Target, a carrier domain-containing protein from Saccharopolyspora (possibly a single domain of it): MTEDLESVLLALWRETLSHDDLDADSNFFVHGGHSLLGLVMLERVQELTGADLPLADLFECPTPARLGERVRAATADDPAPAPDSPC

Starting binder, a nanobody of 122 residues: QVQLVESGGGLVQAGASLRLSCAASGSISYFKLYTMGWYRQAPGKQRELVAAIRSRDGSTNYADSVKGRFTISRDRAKNMVYLQMNSLKPEDTAVYYCNFRISVPSVSLQSWGQGTQVTVSS

The two are predicted to dock like this:
């Protein structure tokens, strides 16, 4: 996982939740997130990276570090399917 | 990190042309929305924008002093950005830097190349 991708995702967490005191392990839903905010944030992720992640991925991988793994997988030259296991 | 490598600078006479190239590598592969461009810095002056190209739609922006003479272009497959500089003037003498940037509200991700010298003699 590169620092650049994680840093951008953390910035999106902070922006979406209006909450500065977050880190790469902060759970989106613990810190005030809900499905509507999640959809808005995932649209931003798609715009910045091209990764078209379903809301289910955010429920399964609800931190910047974990969602970053899904984003990296979705943007690789030979993208793997979403992992079967939860994050 | 996004790494940027410039090439193509040199010493030329006024009226000549040069083509600068910038190769981007590293974490750029994770991003689809960003801006790349060229800045320049002459001795004793502030670094200034020369030309920029947005990744989303390829739209361009130029400093007034270079419009009609310089053209920015890209090869998306190779992550290359080019600056074609025609009708060069002594005033274009500067170090030219490739730039990559993404902005989100709480953080800016930005990278610079090491620069390539362009010298235009009269």
């Amino acid at each position: 996982m590169t620092e650049d991708l994680e840093s951008v995702l953390l910035a999106l967490w902070r922006e979406t939740l209006s909450h500065d005191d977050l880190d790469a392990d902060s759970n989106f839903f613990v810190h005030g997130g809900h499905s509507l905010l999640g959809l808005v944030m995932l649209e931003r992720v798609q715009e910045l990276t091209g990764a078209d992640l379903p809301l289910a991925d955010l429920f399964e991988c609800p931190t910047p570090a974990r969602l970053g793994e899904r984003v990296r997988a979705a943007t690789a030259d030979d993208p793997a399917p979403a992992p079967d296991s939860p994050c | 990190q996004v790494q940027l490598v410039e090439s193509g600078g040199g010493l030329v006479q006024a009226g000549a042309s040069l083509r600068l190239s910038c190769a981007a590598s590293g974490s750029i592969s994770y991003f689809k929305l960003y801006t790349m461009g060229w800045y320049r810095q002459a001795p004793g002056k502030q670094r200034e924008l020369v030309a920029a190209i947005r990744s989303r739609d390829g739209s361009t922006n130029y400093a007034d002093s270079v419009k009609g003479r310089f053209t920015i272009s890209r090869d998306r497959a190779k992550n290359m950005v080019y600056l074609q500089m025609n009708s060069l003037k002594p005033e274009d003498t500067a170090v030219y830097y490739c730039n990559f940037r993404i902005s989100v509200p709480s953080v800016s991700l930005q990278s610079w190349g090491q620069g390539t010298q362009v010298t235009v003699s009269s």

The site is mostly helical. It combines the target's nonpolar L5, V8, A11, L12 and L48 with charged residues including D4, E15, R44 and R72. The nanobody meets it mainly through its CDR1 and CDR3 loops, and its residues are numbered sequentially, without an antibody scheme. All structures and binding outcomes here are computed, and none has been checked by experiment.

Each candidate mutates the current lead, the best binder so far, which at first is the starting design.

## Candidate 1

What happens with F31P/L33V, both in CDR1?

Result: Predicted affinity decreases sharply, and the complex can no longer be modelled reliably. In the lead, F31 rests against the target's D4, L5 and V8, while L33 lies against target L48 and shares a backbone hydrogen bond with it. Proline removes the aromatic ring and constrains the loop, and valine has a shorter reach than leucine. Either could loosen CDR1's hold.

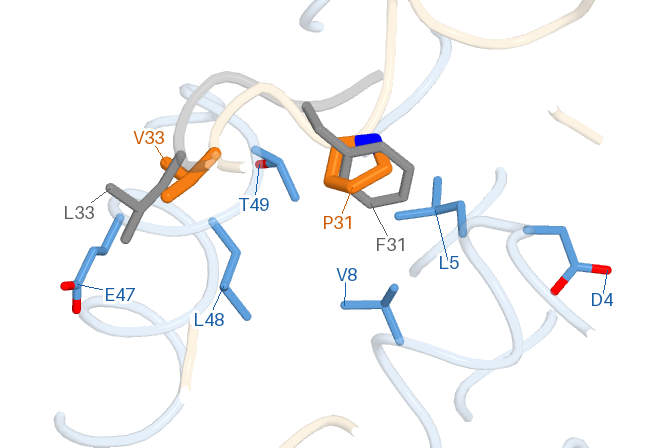
F31P/L33V near target D4, L5, V8 and L48, with old side chains in gray, new ones in orange and target residues in blue. Only one of the repeated predictions is pictured each time, with dashes for its possible hydrogen bonds; the text goes by what most predictions agree on, which may be fewer bonds.

## Candidate 2

How does L33F/V107I fare, with one change in each loop?

Result: Predicted binding is greatly reduced, with no dependable pose. Both mutations enlarge nonpolar side chains, L33 at the target's L48 and V107 at its A11. A rigid ring at 33 might disturb the backbone pairing with L48, but this candidate cannot separate the two changes.

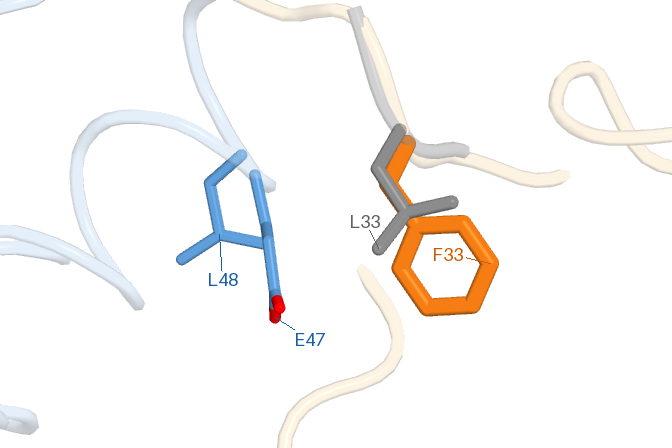
L33F beside target E47 and L48.

## Candidate 3

What does S106F/L109Y do in CDR3?

Result: There is a large decrease in predicted affinity, and the binder's placement becomes uncertain. The lead's S106 hydrogen-bonds to the backbone of target A11, and L109 sits against target D4. Phenylalanine has no hydroxyl to make that bond, and two new rings may crowd the helix.

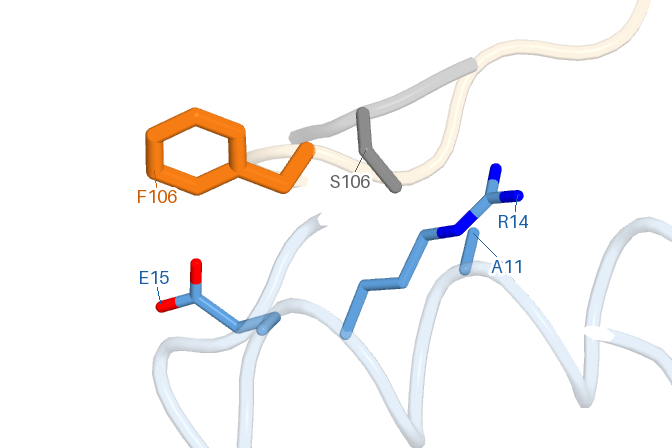
S106F with target A11, R14 and E15.

## Candidate 4

What follows from S29L in CDR1 together with V104M in CDR3?

Result: Predicted binding is essentially unchanged. L29 only grazes the target's T75, as serine does. V104 rests on target A11, and the longer methionine also reaches L12 and L48. That wider nonpolar contact brings the pair no clear gain, so the starting design remains the lead.

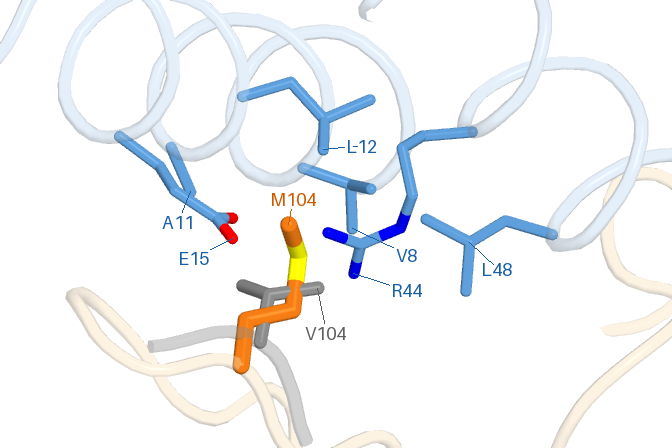
V104M among target A11, L12 and L48.

## Candidate 5

How does the binder respond to S27N in CDR1 plus V107L in CDR3?

Result: Predicted affinity decreases. N27 keeps serine's hydrogen bond to target D4 but no longer nestles against it. L107 spreads from the target's A11 onto S7 and V8, while the binder's Y30 loses contact with target L5. The looser fit of CDR1 may outweigh the added contact in CDR3.

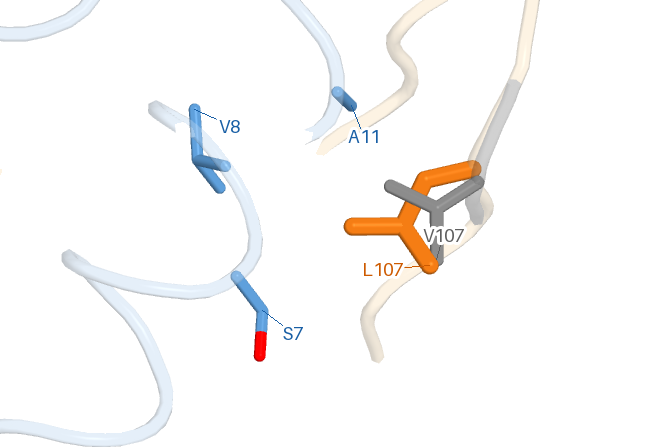
L107, from V107L, alongside target S7, V8 and A11.

## Candidate 6

What about S27K/P105K, which puts a lysine in each loop?

Result: Predicted binding is reduced. K27 gives up serine's hydrogen bond and close fit with target D4, and lies against M1 instead. K105 touches target E15, as proline does, but brings a positive charge close to R44. The lost bond and the repulsion are plausible costs, apparently not repaid when binder S106 bonds to E15 and V107 reaches the target's V8 and L12.

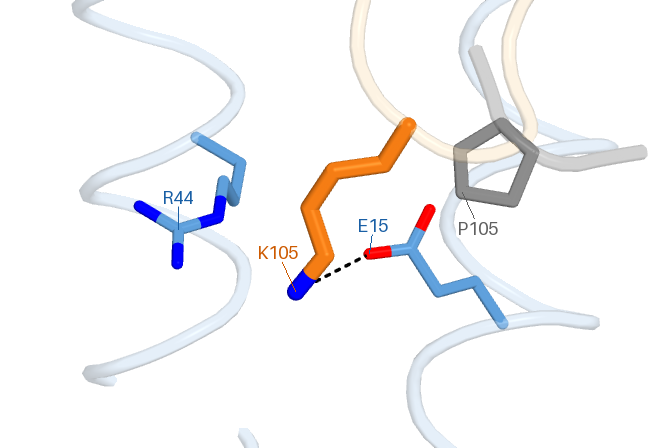
P105K with target E15 and R44.

## Candidate 7

What is the effect of S106T/L109P in CDR3?

Result: The candidate has lower predicted affinity than the lead. T106 only brushes target A11, without serine's hydrogen bond to its backbone, and P109 contacts E3 in place of D4. Binder V107 also leaves A11, although F31 picks up target T49. A branched residue and a proline both restrict the backbone, and may shift CDR3 out of position.

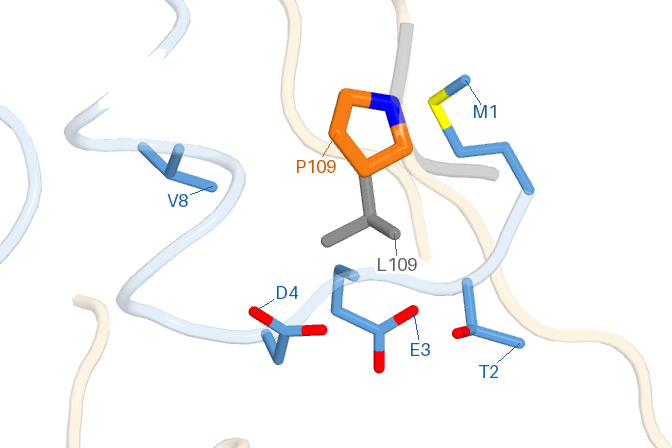
L109P near target E3 and D4.

## Candidate 8

How does S29R in CDR1 perform with V104T in CDR3?

Result: Predicted affinity increases, and S29R/V104T is carried forward as the current lead. R29 only skims the target's T75, A76 and D77, while T104 loses valine's contact with A11 and has no consistent partner.

The clearer changes are nearby. Binder S106 now lies against target E15 and hydrogen-bonds to it, P105 leaves E15, and V107 moves from A11 to V8. A better seating of CDR3 may explain the gain, though neither mutation can be credited alone.

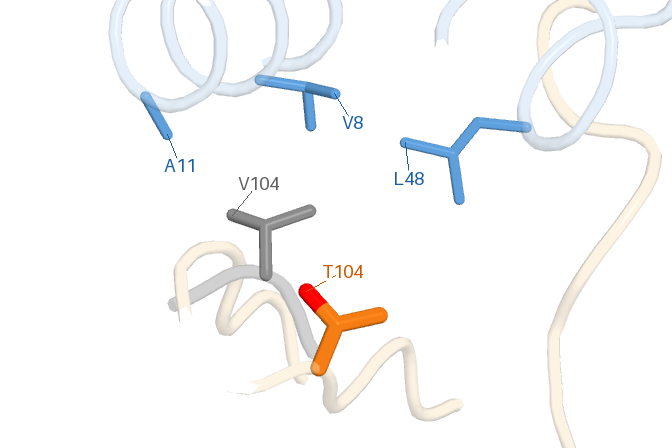
V104T with target V8, A11 and L48.

## Candidate 9

What comes of Y30D/L33R, two new charges in CDR1?

Result: Predicted binding is reduced relative to the new lead. Y30 lies against the target's L5 and R72. D30 still touches L5, forms a salt bridge with R72 and hydrogen-bonds to T2, which binder S27 now contacts too. R33 preserves both the backbone bond and the packing with target L48.

These contacts do not explain the loss. One possibility is that stripping water from the new charges costs more than the added bonds return.

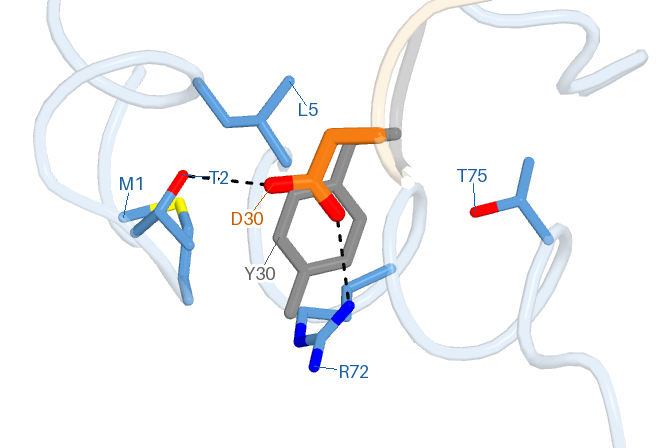
Y30D with target T2, L5 and R72.

## Candidate 10

How does G26R in CDR1 combine with L109F in CDR3?

Result: Predicted affinity decreases steeply, and no trustworthy complex emerges. The lead's G26 hardly meets target M1, but glycine permits backbone shapes that arginine disfavors, so replacing it could distort CDR1. The ring at 109 also changes what faces target D4, leaving the cause open.

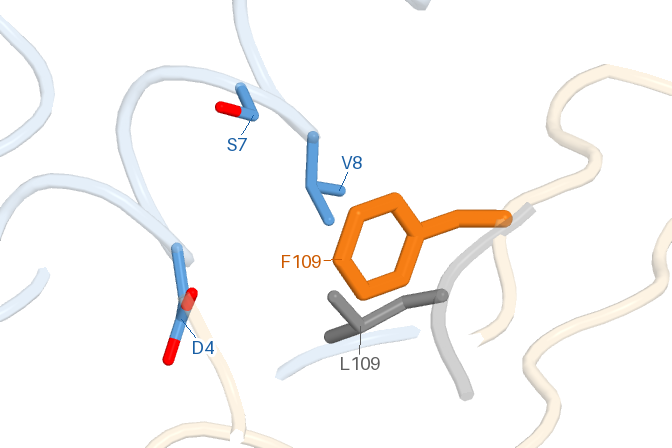
L109F near target D4, S7 and V8.

## Candidate 11

What happens with S106P/L109F, both in CDR3?

Result: Predicted binding holds about level, and the lead stays. P106 trades serine's hydrogen bond to target E15 for contact across A11, L12 and E15. F109 keeps D4 and adds V8, and the backbone of binder P105 gains a hydrogen bond to target R44.

Phenylalanine can therefore fit at 109. This points toward G26R in candidate 10, although P106 may be helping to accommodate the ring.

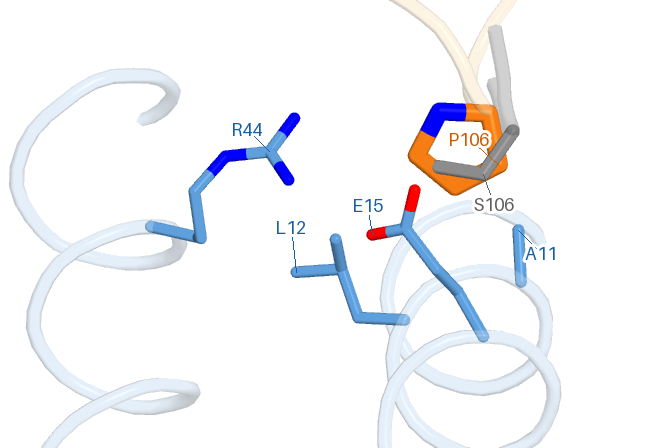
S106P with target A11, L12, E15 and R44.

## Candidate 12

What does Y30W/V107I do, enlarging a side chain in each loop?

Result: No appreciable change appears in predicted affinity, so the pair is not kept. W30 lies against the target's L5 and R72 just as tyrosine does, and I107 keeps valine's contacts with V8 and L12. Both preserve the original chemistry. Tolerance of I107 here makes L33F the likelier cause in candidate 2, though that used an earlier lead.

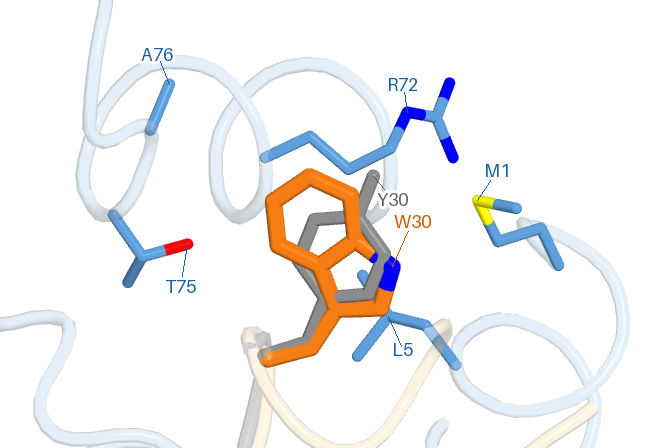
Y30W beside target L5 and R72.

## Candidate 13

How does F31P in CDR1 fare with S106T in CDR3?

Result: Predicted binding is severely reduced, and the model finds no convincing pose. Proline removes the ring that covers target D4, L5 and V8, while threonine adds a branch where S106 bonds to E15. Candidate 7 retains a pose with T106, which makes F31P the stronger suspect.

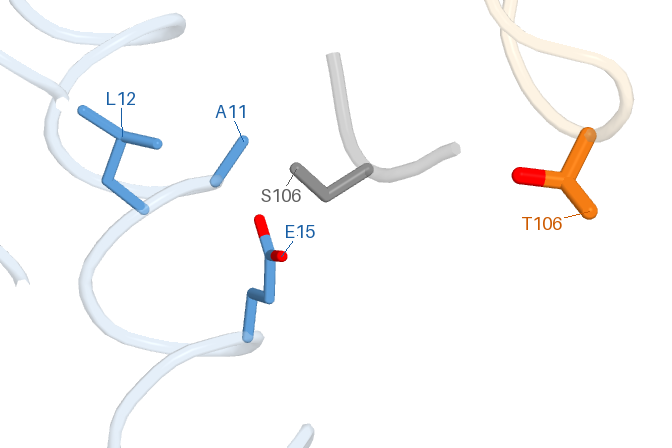
S106T near target A11, L12 and E15, with the variant laid onto the lead's pose.

## Candidate 14

What results from S27N/F31P, both in CDR1?

Result: A large drop in predicted affinity comes with an unreliable pose. Both S27 and F31 contact target D4 in the lead. N27 can still bond to D4 in candidate 5, whereas F31P has now accompanied a lost pose with three different partners. The likely problem is the missing ring, the constrained backbone, or both.

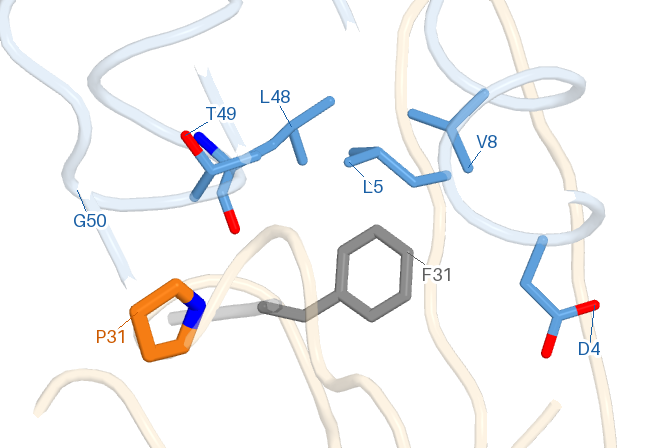
F31P near target D4, L5 and V8, with the variant overlaid on the lead's pose.

## Candidate 15

What if F31N/V107F removes a ring from CDR1 and adds one to CDR3?

Result: Predicted binding is much reduced, with no well-defined complex. The lead's F31 and V107 both touch target V8, with F31 also covering L5 and V107 covering L12. Small, polar asparagine is a poor chemical match for this nonpolar patch, and phenylalanine may be too bulky at 107.

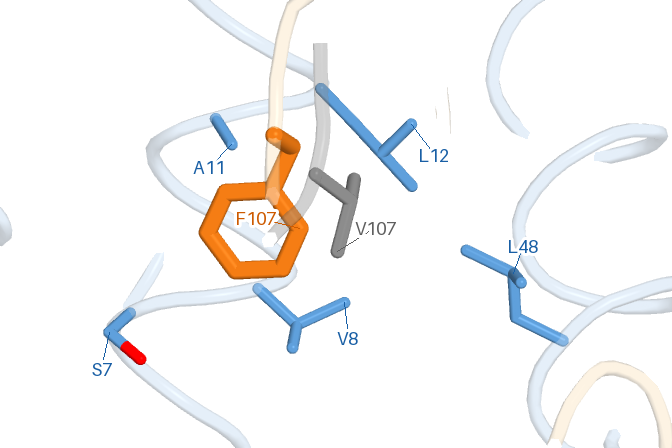
V107F near target V8, A11 and L12, with the variant placed on the lead's pose.

## Candidate 16

How does the binder take F31Y in CDR1 with L109D in CDR3?

Result: Predicted affinity decreases greatly, and the docking is again uncertain. Tyrosine keeps the ring at 31 but adds a hydroxyl near the target's nonpolar L5 and V8. Aspartate puts a negative charge where L109 meets the equally negative target D4. Repulsion could be enough to explain the loss, so tyrosine's own effect is unknown.

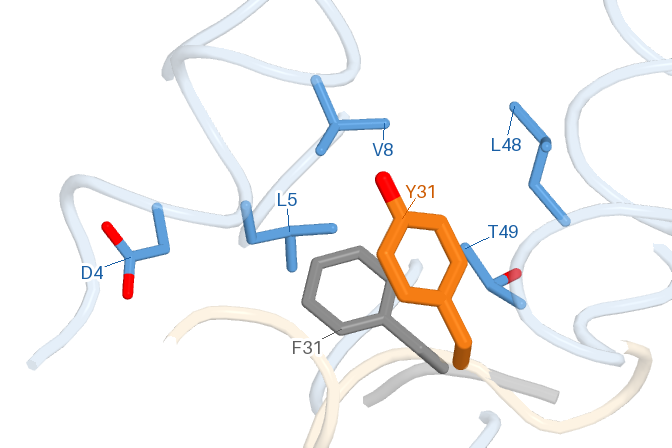
F31Y with target D4, L5 and V8.

## Candidate 17

What is the effect of S106G/L109M in CDR3?

Result: Predicted binding is improved, and S106G/L109M joins S29R/V104T in the current lead. G106 loses serine's hydrogen bond to target E15 and only brushes A11 and E15. M109 rests against target D4 as leucine does.

The new bonds appear elsewhere: binder T104 and the backbone of P105 both hydrogen-bond to target R44. Glycine's freedom and methionine's flexible side chain may let the loop settle toward that arginine, but their contributions cannot be separated.

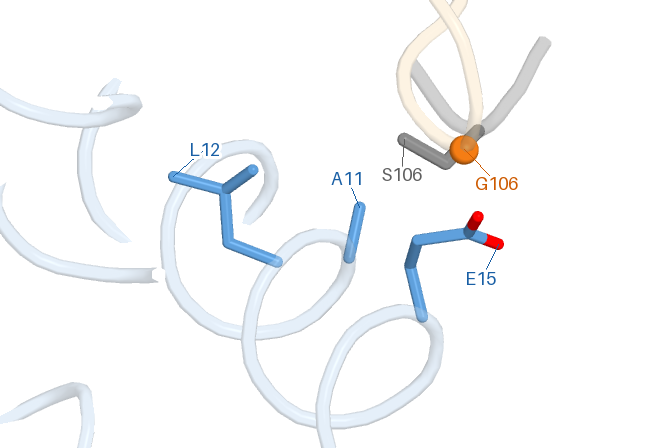
S106G near target A11, L12 and E15.

## Candidate 18

What happens with F31H in CDR1 and V107Y in CDR3?

Result: Predicted binding is reduced by a wide margin, and no credible pose remains. Histidine offers a smaller, more polar ring where F31 covers target D4, L5 and V8. Tyrosine brings bulk and a hydroxyl where V107 fits against V8 and L12. As in candidate 15, either change could spoil the packing around V8.

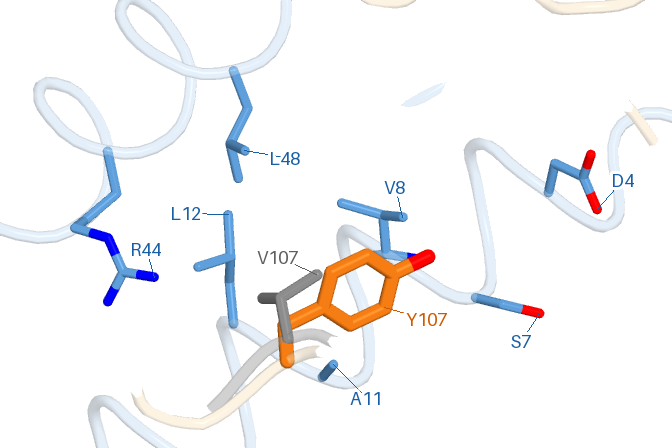
V107Y near target V8, A11 and L12, with the variant superimposed on the lead's pose.

## What the target wants

The best design is candidate 17, carrying S29R/V104T/S106G/L109M. Its interface is modelled with confidence, and its predicted binding is greatly improved over the start.

Final sequence: QVQLVESGGGLVQAGASLRLSCAASGSIRYFKLYTMGWYRQAPGKQRELVAAIRSRDGSTNYADSVKGRFTISRDRAKNMVYLQMNSLKPEDTAVYYCNFRISTPGVSMQSWGQGTQVTVSS

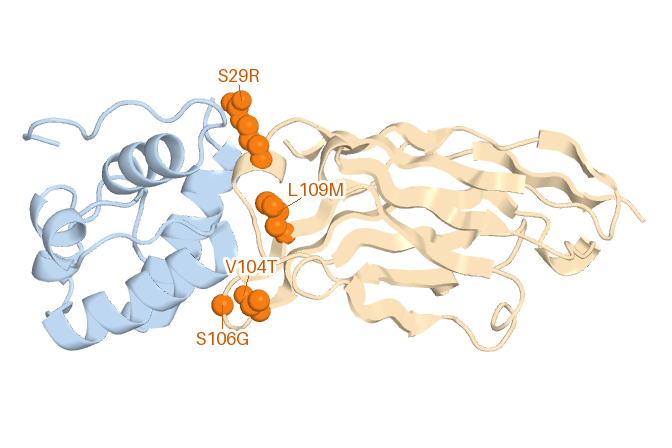
The whole final complex, with the target in pale blue, the binder in pale orange and side chains that differ from the start as orange spheres.

The predictions favor nonpolar cover for the target's L5, V8 and L12. Binder F31 appears central: every candidate replacing it loses its pose, although each carries a second mutation. Valine or isoleucine suits 107, and tyrosine or tryptophan suits 30, against target L5 and R72. Leucine remains the best-supported choice at 33, where it packs against target E47 and L48, and the backbones of binder K32 and L33 bond to L48.

Around target D4, the models favor a small hydrogen-bonding serine at 27, backbone bonds from binder Q1 and V2, and an uncharged side chain such as methionine at 109. Toward target R44, they favor threonine at 104 and the backbone of P105, with glycine next door at 106. R29 belongs to an improving pair but has no demonstrated role of its own.

The predictions argue against replacing F31 or G26, against rings at 33, 106 and 107, and against like charges near target D4 or R44, though all this evidence comes from paired mutations. Extra contacts alone do not ensure higher predicted affinity. Both gains instead preserve the main CDR1 contacts while CDR3 finds new hydrogen bonds.